The target was bacterial 2,5-diketo-D-gluconic acid reductase B.

Target sequence: MFVTTKVWTDNLGSGQVIPSLRESLQRLGLERIDLTLIHWPSPNDEIPVAQYLGELLEAKRQGLTAAIGVSNFTIAHLREAIDAVGVEEIATNQVEIHPLLQNRKLVAFARQHGIHLTAYMPLAYGKVLAEPEIQRIAASHGVSPAQVALAWSLQQGYTVIPSSTKRESLAANLAAAELRLSTEDMTAIEALDRGERVANPGFAPRWD

Starting minibinder sequence: DEISEFFELLVKLFKEAIDKGDSRLVTQFFFQMAAFVQAVKEDEDDDDDEEELEEMTPEMQKEMRRFFKVFVKFLGSQ

Computed backbone of the complex, before any changes:
Amino acid sequence: MFVTTKVWTDNLGSGQVIPSLRESLQRLGLERIDLTLIHWPSPNDEIPVAQYLGELLEAKRQGLTAAIGVSNFTIAHLREAIDAVGVEEIATNQVEIHPLLQNRKLVAFARQHGIHLTAYMPLAYGKVLAEPEIQRIAASHGVSPAQVALAWSLQQGYTVIPSSTKRESLAANLAAAELRLSTEDMTAIEALDRGERVANPGFAPRWD
Amino acid sequence: DEISEFFELLVKLFKEAIDKGDSRLVTQFFFQMAAFVQAVKEDEDDDDDEEELEEMTPEMQKEMRRFFKVFVKFLGSQ
């Protein structure tokens, strides 16, 4: 199995990243994780990115993880990450992206530096499905609103984290991968960006 | 068996991207395959808004490790 794990904020302290991964390996019965992500940047930036990401890179050097990446990193965090480990070591940044929060500044920065983005909450708890423009585009293609939103993210070049494993949702993923939204469709969806973030816990960073 | 069909489509797209030398598409489709074939370690934060995909076939799991080697080799040749 391809195994991804995340290092929670409580384990970002000096010398805690590697023991956290060894505990995960023991619990999973594995000798190596395939991809390890920093789950969230240190709350209030209490612990510098260079410290915990540098330790994660050392875990890779020790053979505990094959690749490393980050999640919920802002532009400022990504600059620190690039400085600390080099852009080539950053497999992905997983962030909230959907038609109502397109994260345009972060996307532009990531594209400029060749950093891959993984979009989570692609349907914003279903809020995207209620948008009249999404519904209109879906009707014009004979697909569901969910398929339009997923196709938009895929055509932007993001990897999309599935919103459900239900059979109906997986069928939508299949159709979305084959759907080609027109330039007009893409422009209409781009106009929906209103900064509506749905994953914003109290320890989240100050967003871009 | 929509999961298998979707995974096979992603494999096709990944291989086509490799043939074209398109590193952006190679990366996108590799991680898209990985998103469907992953085990997620539950950390202490179970209120995270990220969603999980449970794997449906052992064959997809086996292929992912092989494709990871292909992916790493491709990046090293660029």
């Amino acid at each position: 199995m391809f195994v991804t794990t995340k290092v929670w904020t409580d384990n970002l302290g000096s010398g805690q990243v590697i023991p956290s991964l060894r505990e995960s390996l023991q619990r999973l019965g594995l000798e190596r994780i395939d991809l390890t992500l920093i789950h969230w940047p240190s709350p209030n930036d209490e612990i510098p990115v260079a410290q915990y990401l540098g330790e994660l890179l050392e875990a890779k050097r020790q053979g505990l993880t094959a690749a490393i990446g980050v999640s919920n990193f802002t532009i400022a965090h990504l600059r620190e990450a690039i400085d600390a480990v080099g852009v080539e070591e950053i497999a992905t940044n997983q962030v909230e992206i959907h038609p109502l929060l397109q994260n345009r500044k972060l996307v532009a920065f990531a594209r400029q530096h060749g950093i891959h983005l993984t979009a989570y909450m692609p349907l914003a708890y279903g809020k995207v499905l209620a948008e009249p423009e999404i519904q209109r585009i879906a009707a014009s293609h004979g697909v569901s609103p969910a398929q339009v939103a997923l196709a938009w993210s895929l055509q932007q070049g993001y990897t999309v984290i599935p919103s459900s494993t239900k059979r109906e949702s997986l069928a939508a993923n299949l159709a979305a991968a084959e759907l080609r939204l027109s330039t007009e469709d893409m422009t209409a969806i781009e106009a929906l960006d209103r900064g509506e973030r749905v994953a914003n816990p109290g320890f989240a960073p100050r967003w871009d | 068996d929509e999961i298998s069909e979707f995974f096979e489509l992603l494999v096709k797209l990944f291989k086509e991207a490799i043939d074209k030398g398109d590193s952006r598409l190679v990366t996108q489709f590799f991680f898209q395959m990985a998103a469907f074939v992953q085990a997620v370690k539950e950390d202490e934060d179970d209120d995270d808004d990220e969603e999980e995909l449970e794997e449906m076939t052992p064959e997809m799991q086996k292929e992912m490790r092989r494709f990871f080697k292909v992916f790493v080799k491709f990046l090293g040749s660029q």

All structures and outcomes described here were predicted rather than measured, and real binding may differ.

The Q28H variant scored far below the starting design. Binder Q28, in helix 2, had rested against target H116, G157 and Y158 and hydrogen-bonded to the backbone of L154 and Y158. With histidine the binder could not be placed reliably, possibly because the ring could not reproduce the bonds of the glutamine amide.

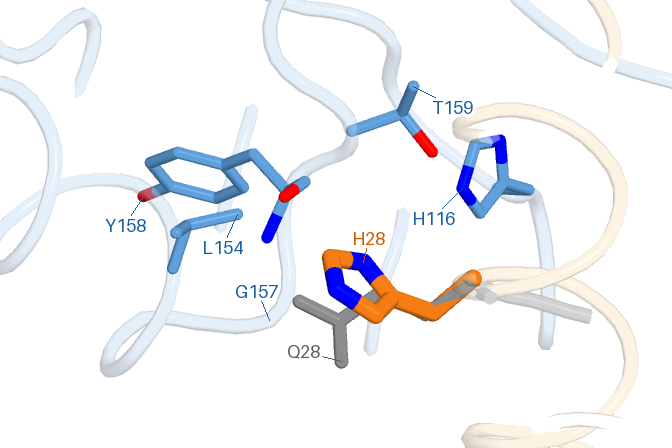
Q28H near target H116, L154 and Y158, with the old side chain gray, the new one orange and target residues blue. Each close-up shows one of several predicted models, with close polar atoms joined by dashes; the text follows the consensus of the predictions, so the two can differ.

D45G+E50A scored about level with the parent sequence and was not kept. Neither loop position 45 nor helix 3 position 50 touched the target consistently, before or after. The binder shifted, but these acidic side chains appeared dispensable.

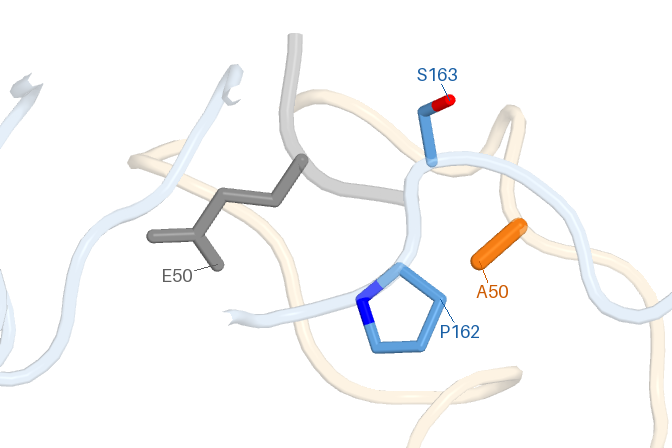
E50A and target P162 and S163, with the old binder overlaid on the new pose.

L9N was expected to reduce affinity greatly. L9, in helix 1, had lain against target E178, and with asparagine no dependable binding mode emerged. This small polar residue may have weakened both the packing and the helix.

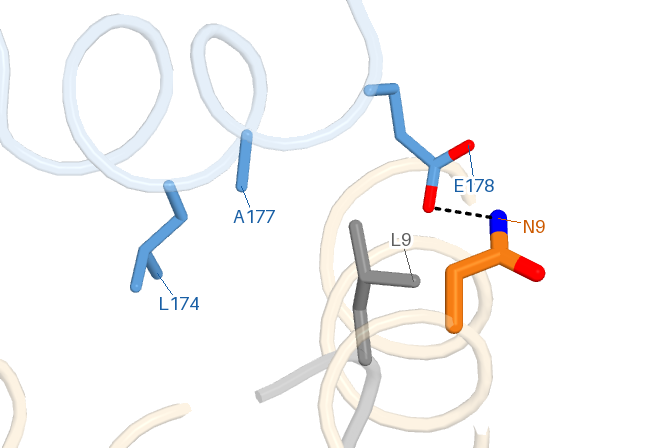
L9N beside target L174, A177 and E178.

By the score, F31N was far inferior. The helix 2 phenylalanine had sat among target L35, A91, H116 and T159, and its loss left the binder's placement uncertain. Asparagine was probably too small and polar for this partly hydrophobic site.

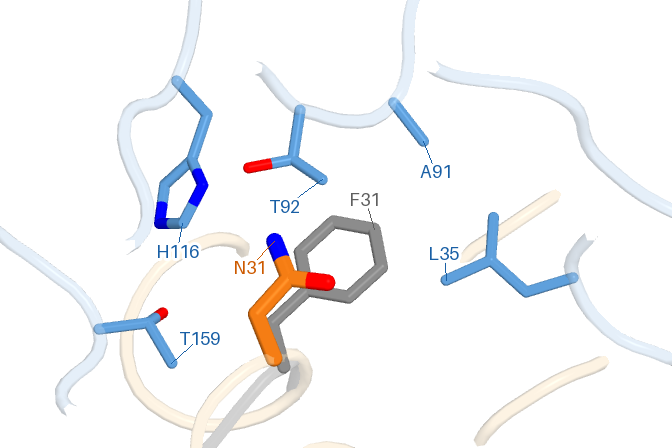
F31N with target L35, A91, H116 and T159.

L9Y left predicted affinity essentially unchanged, and leucine stayed. Tyrosine kept the contact with target E178 and reached A177, while the binder moved and its E2 lost a salt bridge to target R167. The gain and loss may have offset each other.

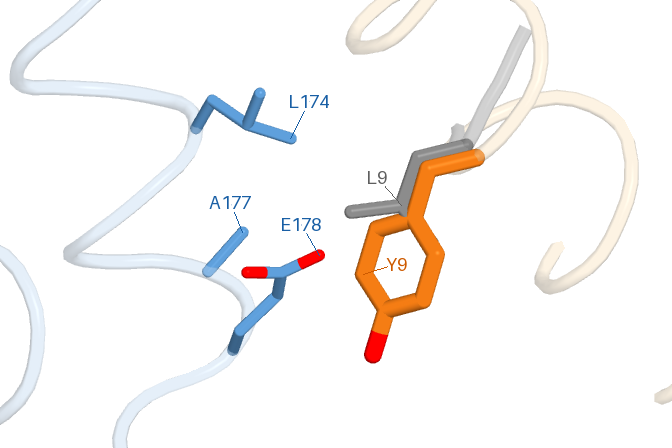
L9Y beside target L174, A177 and E178.

Q28R was expected to hurt severely. The complex could no longer be modelled with confidence, suggesting that the long, charged arginine fitted poorly where glutamine had bonded to the target backbone.

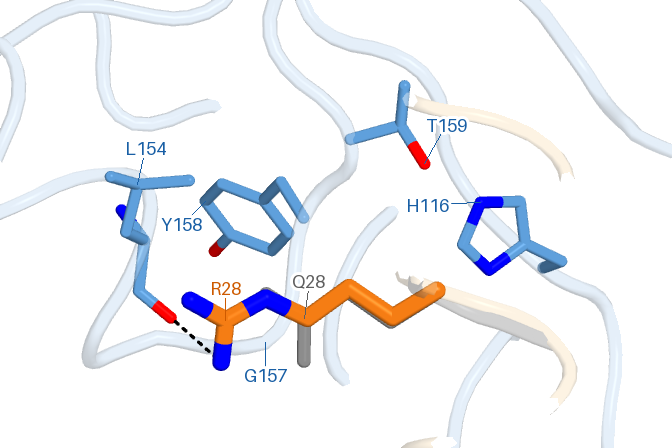
Q28R near target H116, L154 and Y158.

Q28H+L53V scored far below the parent sequence. L53, in helix 3, had touched target T165, but the variant had no reliable placement. Q28H alone had behaved similarly, so the effect of valine could not be separated.

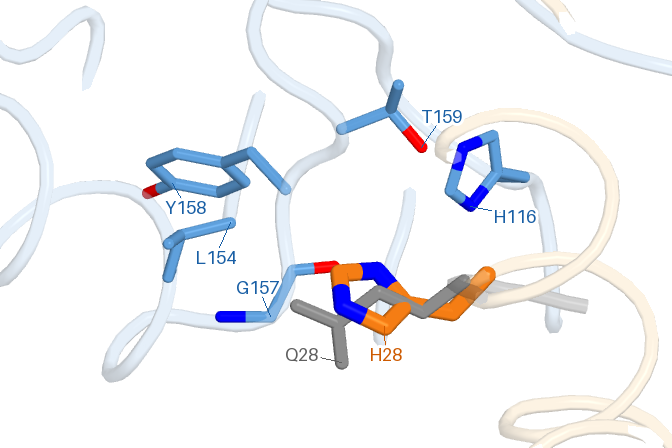
Q28H with target L154, G157 and Y158.

Q32D+E55A was predicted to diminish binding sharply. Q32, in helix 2, had contacted target T159 and hydrogen-bonded to the V160 backbone, whereas binder E55, in helix 3, had no lasting partner. The uncertain docking more likely reflected aspartate, which is shorter and lacks a side-chain hydrogen-bond donor, though the changes were not separated.

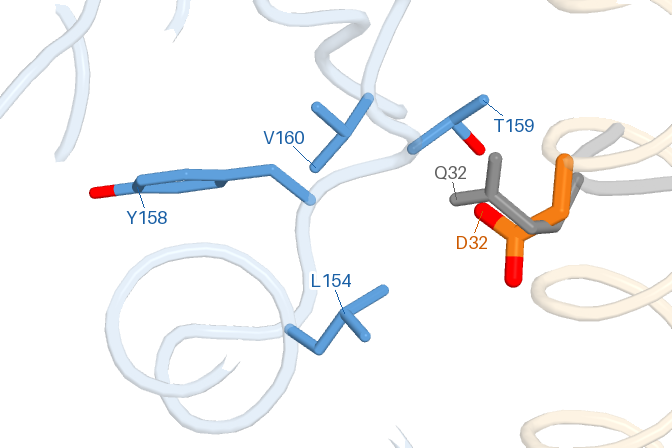
Q32D near target Y158, T159 and V160.

L9R+Q32D was also far inferior by the score. Arginine could in principle pair with target E178, the neighbour of binder L9, but no trustworthy complex showed this. Losing the leucine packing, the Q32 hydrogen bond or both could have been responsible.

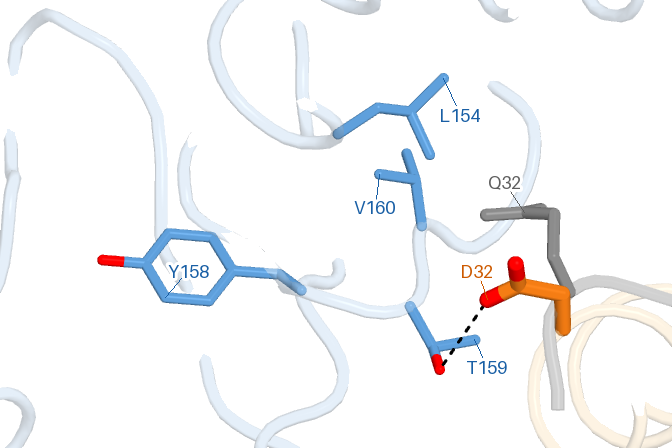
Q32D with target L154, T159 and V160.

For F6D+D49F, a large reduction in affinity was expected. F6, in helix 1, had covered target N173 and L174, while binder loop residue D49 made no stable contact. Exchanging an interface ring for a charge was the likelier, though unproven, reason that the binding mode became unclear.

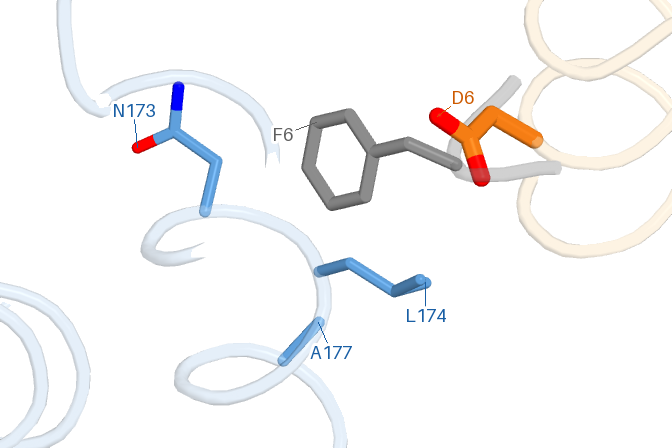
F6D near target N173, L174 and A177, with the variant overlaid on the earlier design's pose.

Q32S+E51M scored far below the parent sequence. The binder's position became uncertain, although E51, in helix 3, had no regular contact to lose. Serine was plausibly too short to reach the backbone of target V160 as glutamine had.

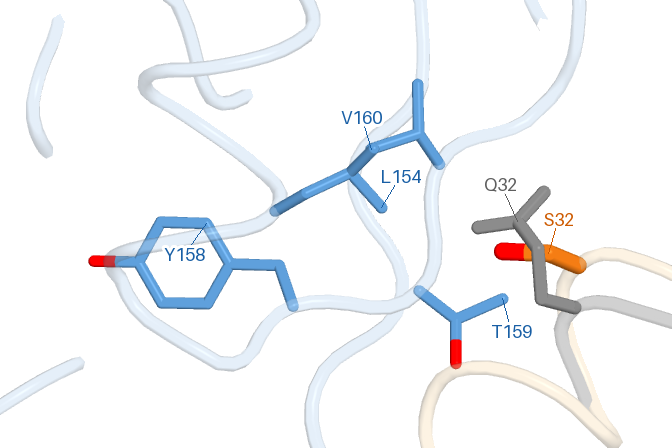
Q32S near target Y158, T159 and V160.

A34L was expected to enhance affinity, and this variant became the parent sequence. Both residues at this helix 2 position met target F2, but leucine offered the ring more hydrophobic surface. The binder also resettled, bringing its F31 against target T92 and its F68 against target A67, which may have contributed.

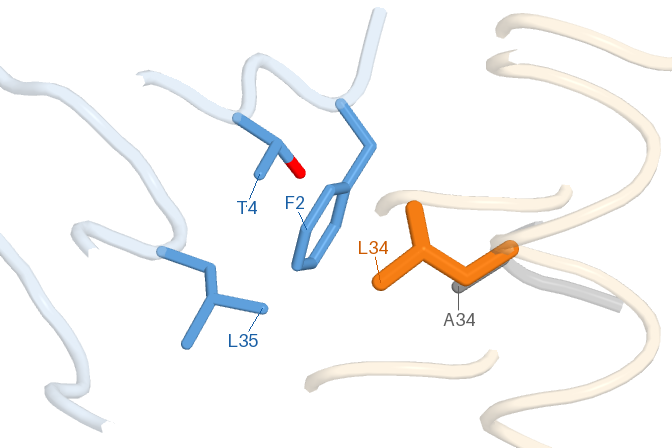
A34L beside target F2, T4 and L35.

I3A+R65K scored above the new parent sequence, and both changes were carried forward. In helix 1, alanine only grazed target L170, where isoleucine had packed. In helix 3, lysine preserved the salt bridge to target D34 and leaned on target M1 instead of bonding to its backbone. The binder shifted, and its D43 lost a hydrogen bond to the target T165 backbone. These contacts did not readily explain the gain.

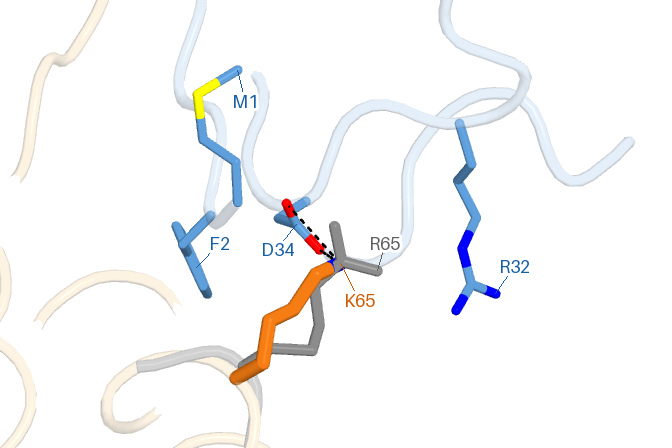
R65K with target M1, F2, R32 and D34.

Q28R+D46E was predicted to diminish binding greatly. Arginine retained contacts with target H116, G157 and L154, and its main chain still bonded to T159, but it lost both the packing and the hydrogen bond with Y158 as the binder moved. Loop position 46 remained without a steady partner, making Q28R the more plausible cause.

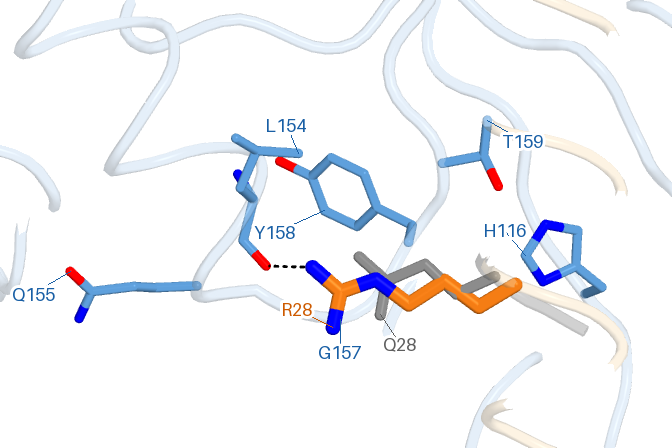
Q28R near target H116, L154, Q155 and Y158.

M64L+L75K was superior by the score and became the parent sequence. In helix 3, M64 had only brushed target F2, whereas leucine packed against it; position 75 had no persistent contact either way. Closer hydrophobic packing was a reasonable explanation, but neither change was tested alone.

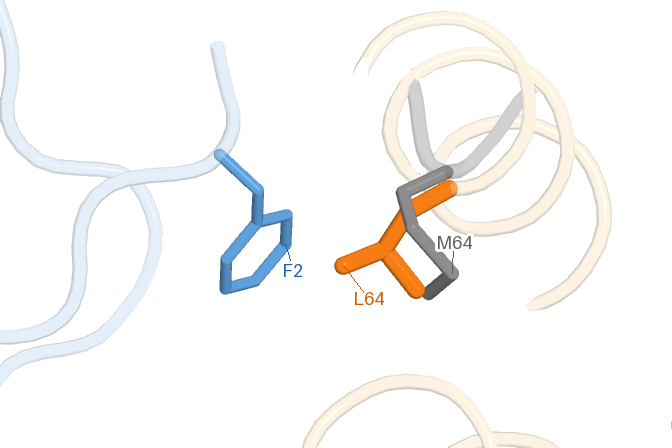
M64L beside target F2.

Q28R+A39M scored far below that parent sequence. Arginine again lost target Y158. Methionine, in helix 2, extended the contact of position 39 from target P162 to S163, S164 and L170, while binder F31 gained target L35 and binder K65 lost target M1. The added contacts evidently did not compensate.

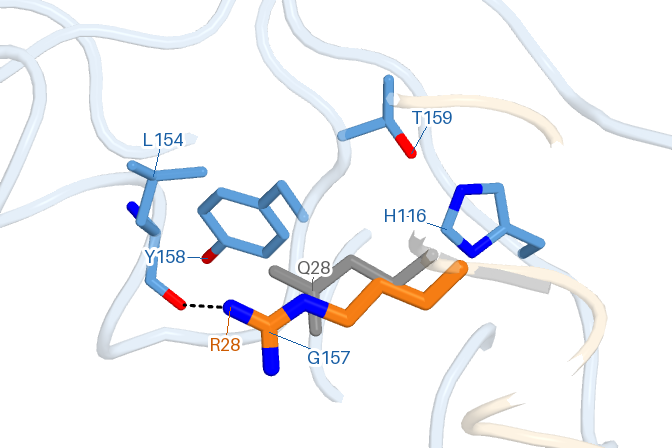
Q28R with target H116, G157 and Y158.

Q28R+F36I was expected to reduce affinity. Besides the loss of target Y158 by arginine, the smaller isoleucine in helix 2 gave up the contact that F36 had made with target L170. New packing of binder E2 on target L174 and binder F31 on target L35 apparently fell short of making up for this.

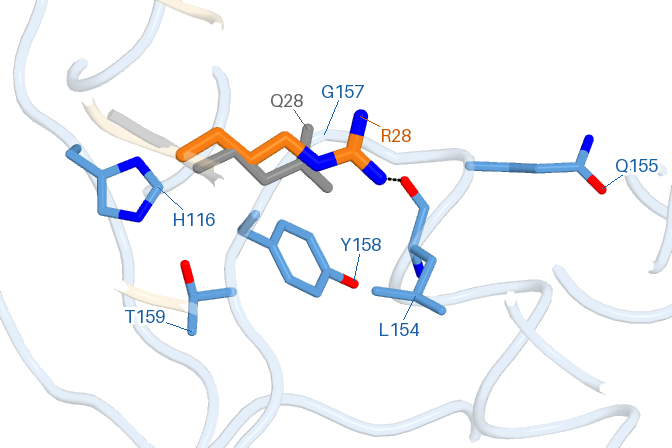
Q28R beside target L154, Q155 and Y158.

Q28R alone scored below the same parent sequence. Contact with target Y158 was lost once more, although binder F31 gained target L35. By comparison, adding F36I had made little evident difference, while adding A39M had deepened the penalty despite its extra contacts.

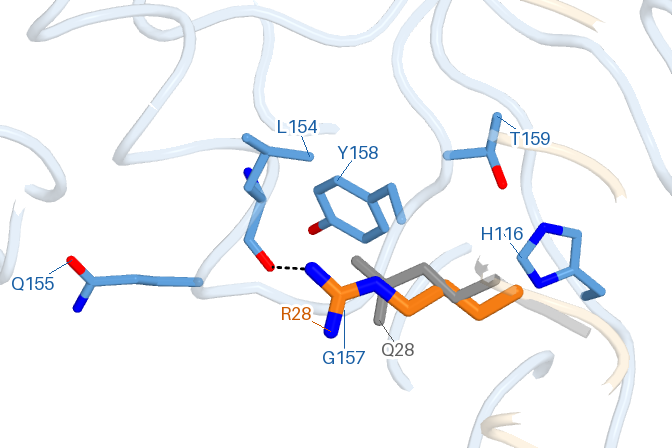
Q28R near target H116, Y158 and T159.

The best design overall carried I3A+A34L+M64L+R65K+L75K. It scored far above the starting design, and its interface was predicted with confidence.

Final sequence: DEASEFFELLVKLFKEAIDKGDSRLVTQFFFQMLAFVQAVKEDEDDDDDEEELEEMTPEMQKELKRFFKVFVKFKGSQ

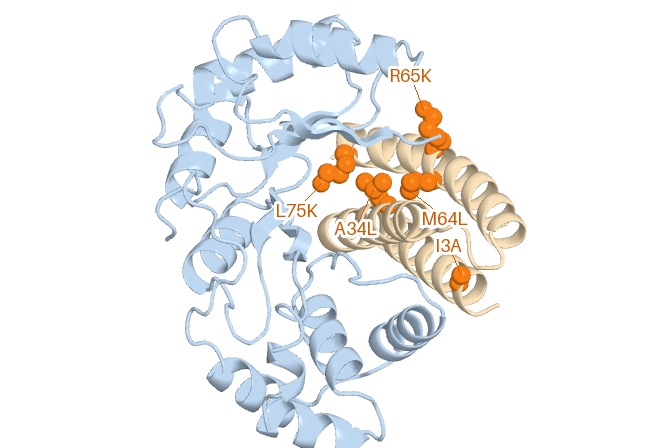
The final complex, with the target pale blue, the binder pale orange and side chains that differ from the start as orange spheres.

The predictions favored a binder whose helix 2 presented Q28 to the backbone of target L154 and Y158, and a large hydrophobic side chain, F31, to target A91, T92, H116 and T159. They also supported keeping Q32 bonded to the target V160 backbone and F6 against target N173 and L174, though only through paired changes. Position 9 accepted a bulky leucine or tyrosine. Around target F2, they favored a hydrophobic cluster of binder F30, L34, L64 and F68, with L34 the only gain isolated by a single change. Nearby, either arginine or lysine at binder position 65 paired with target D34.

The changes to avoid, according to the predictions, were histidine or arginine at binder position 28 and asparagine at 9 or 31. With less certainty, they also disfavored aspartate at 6, aspartate or serine at 32, and methionine at 39.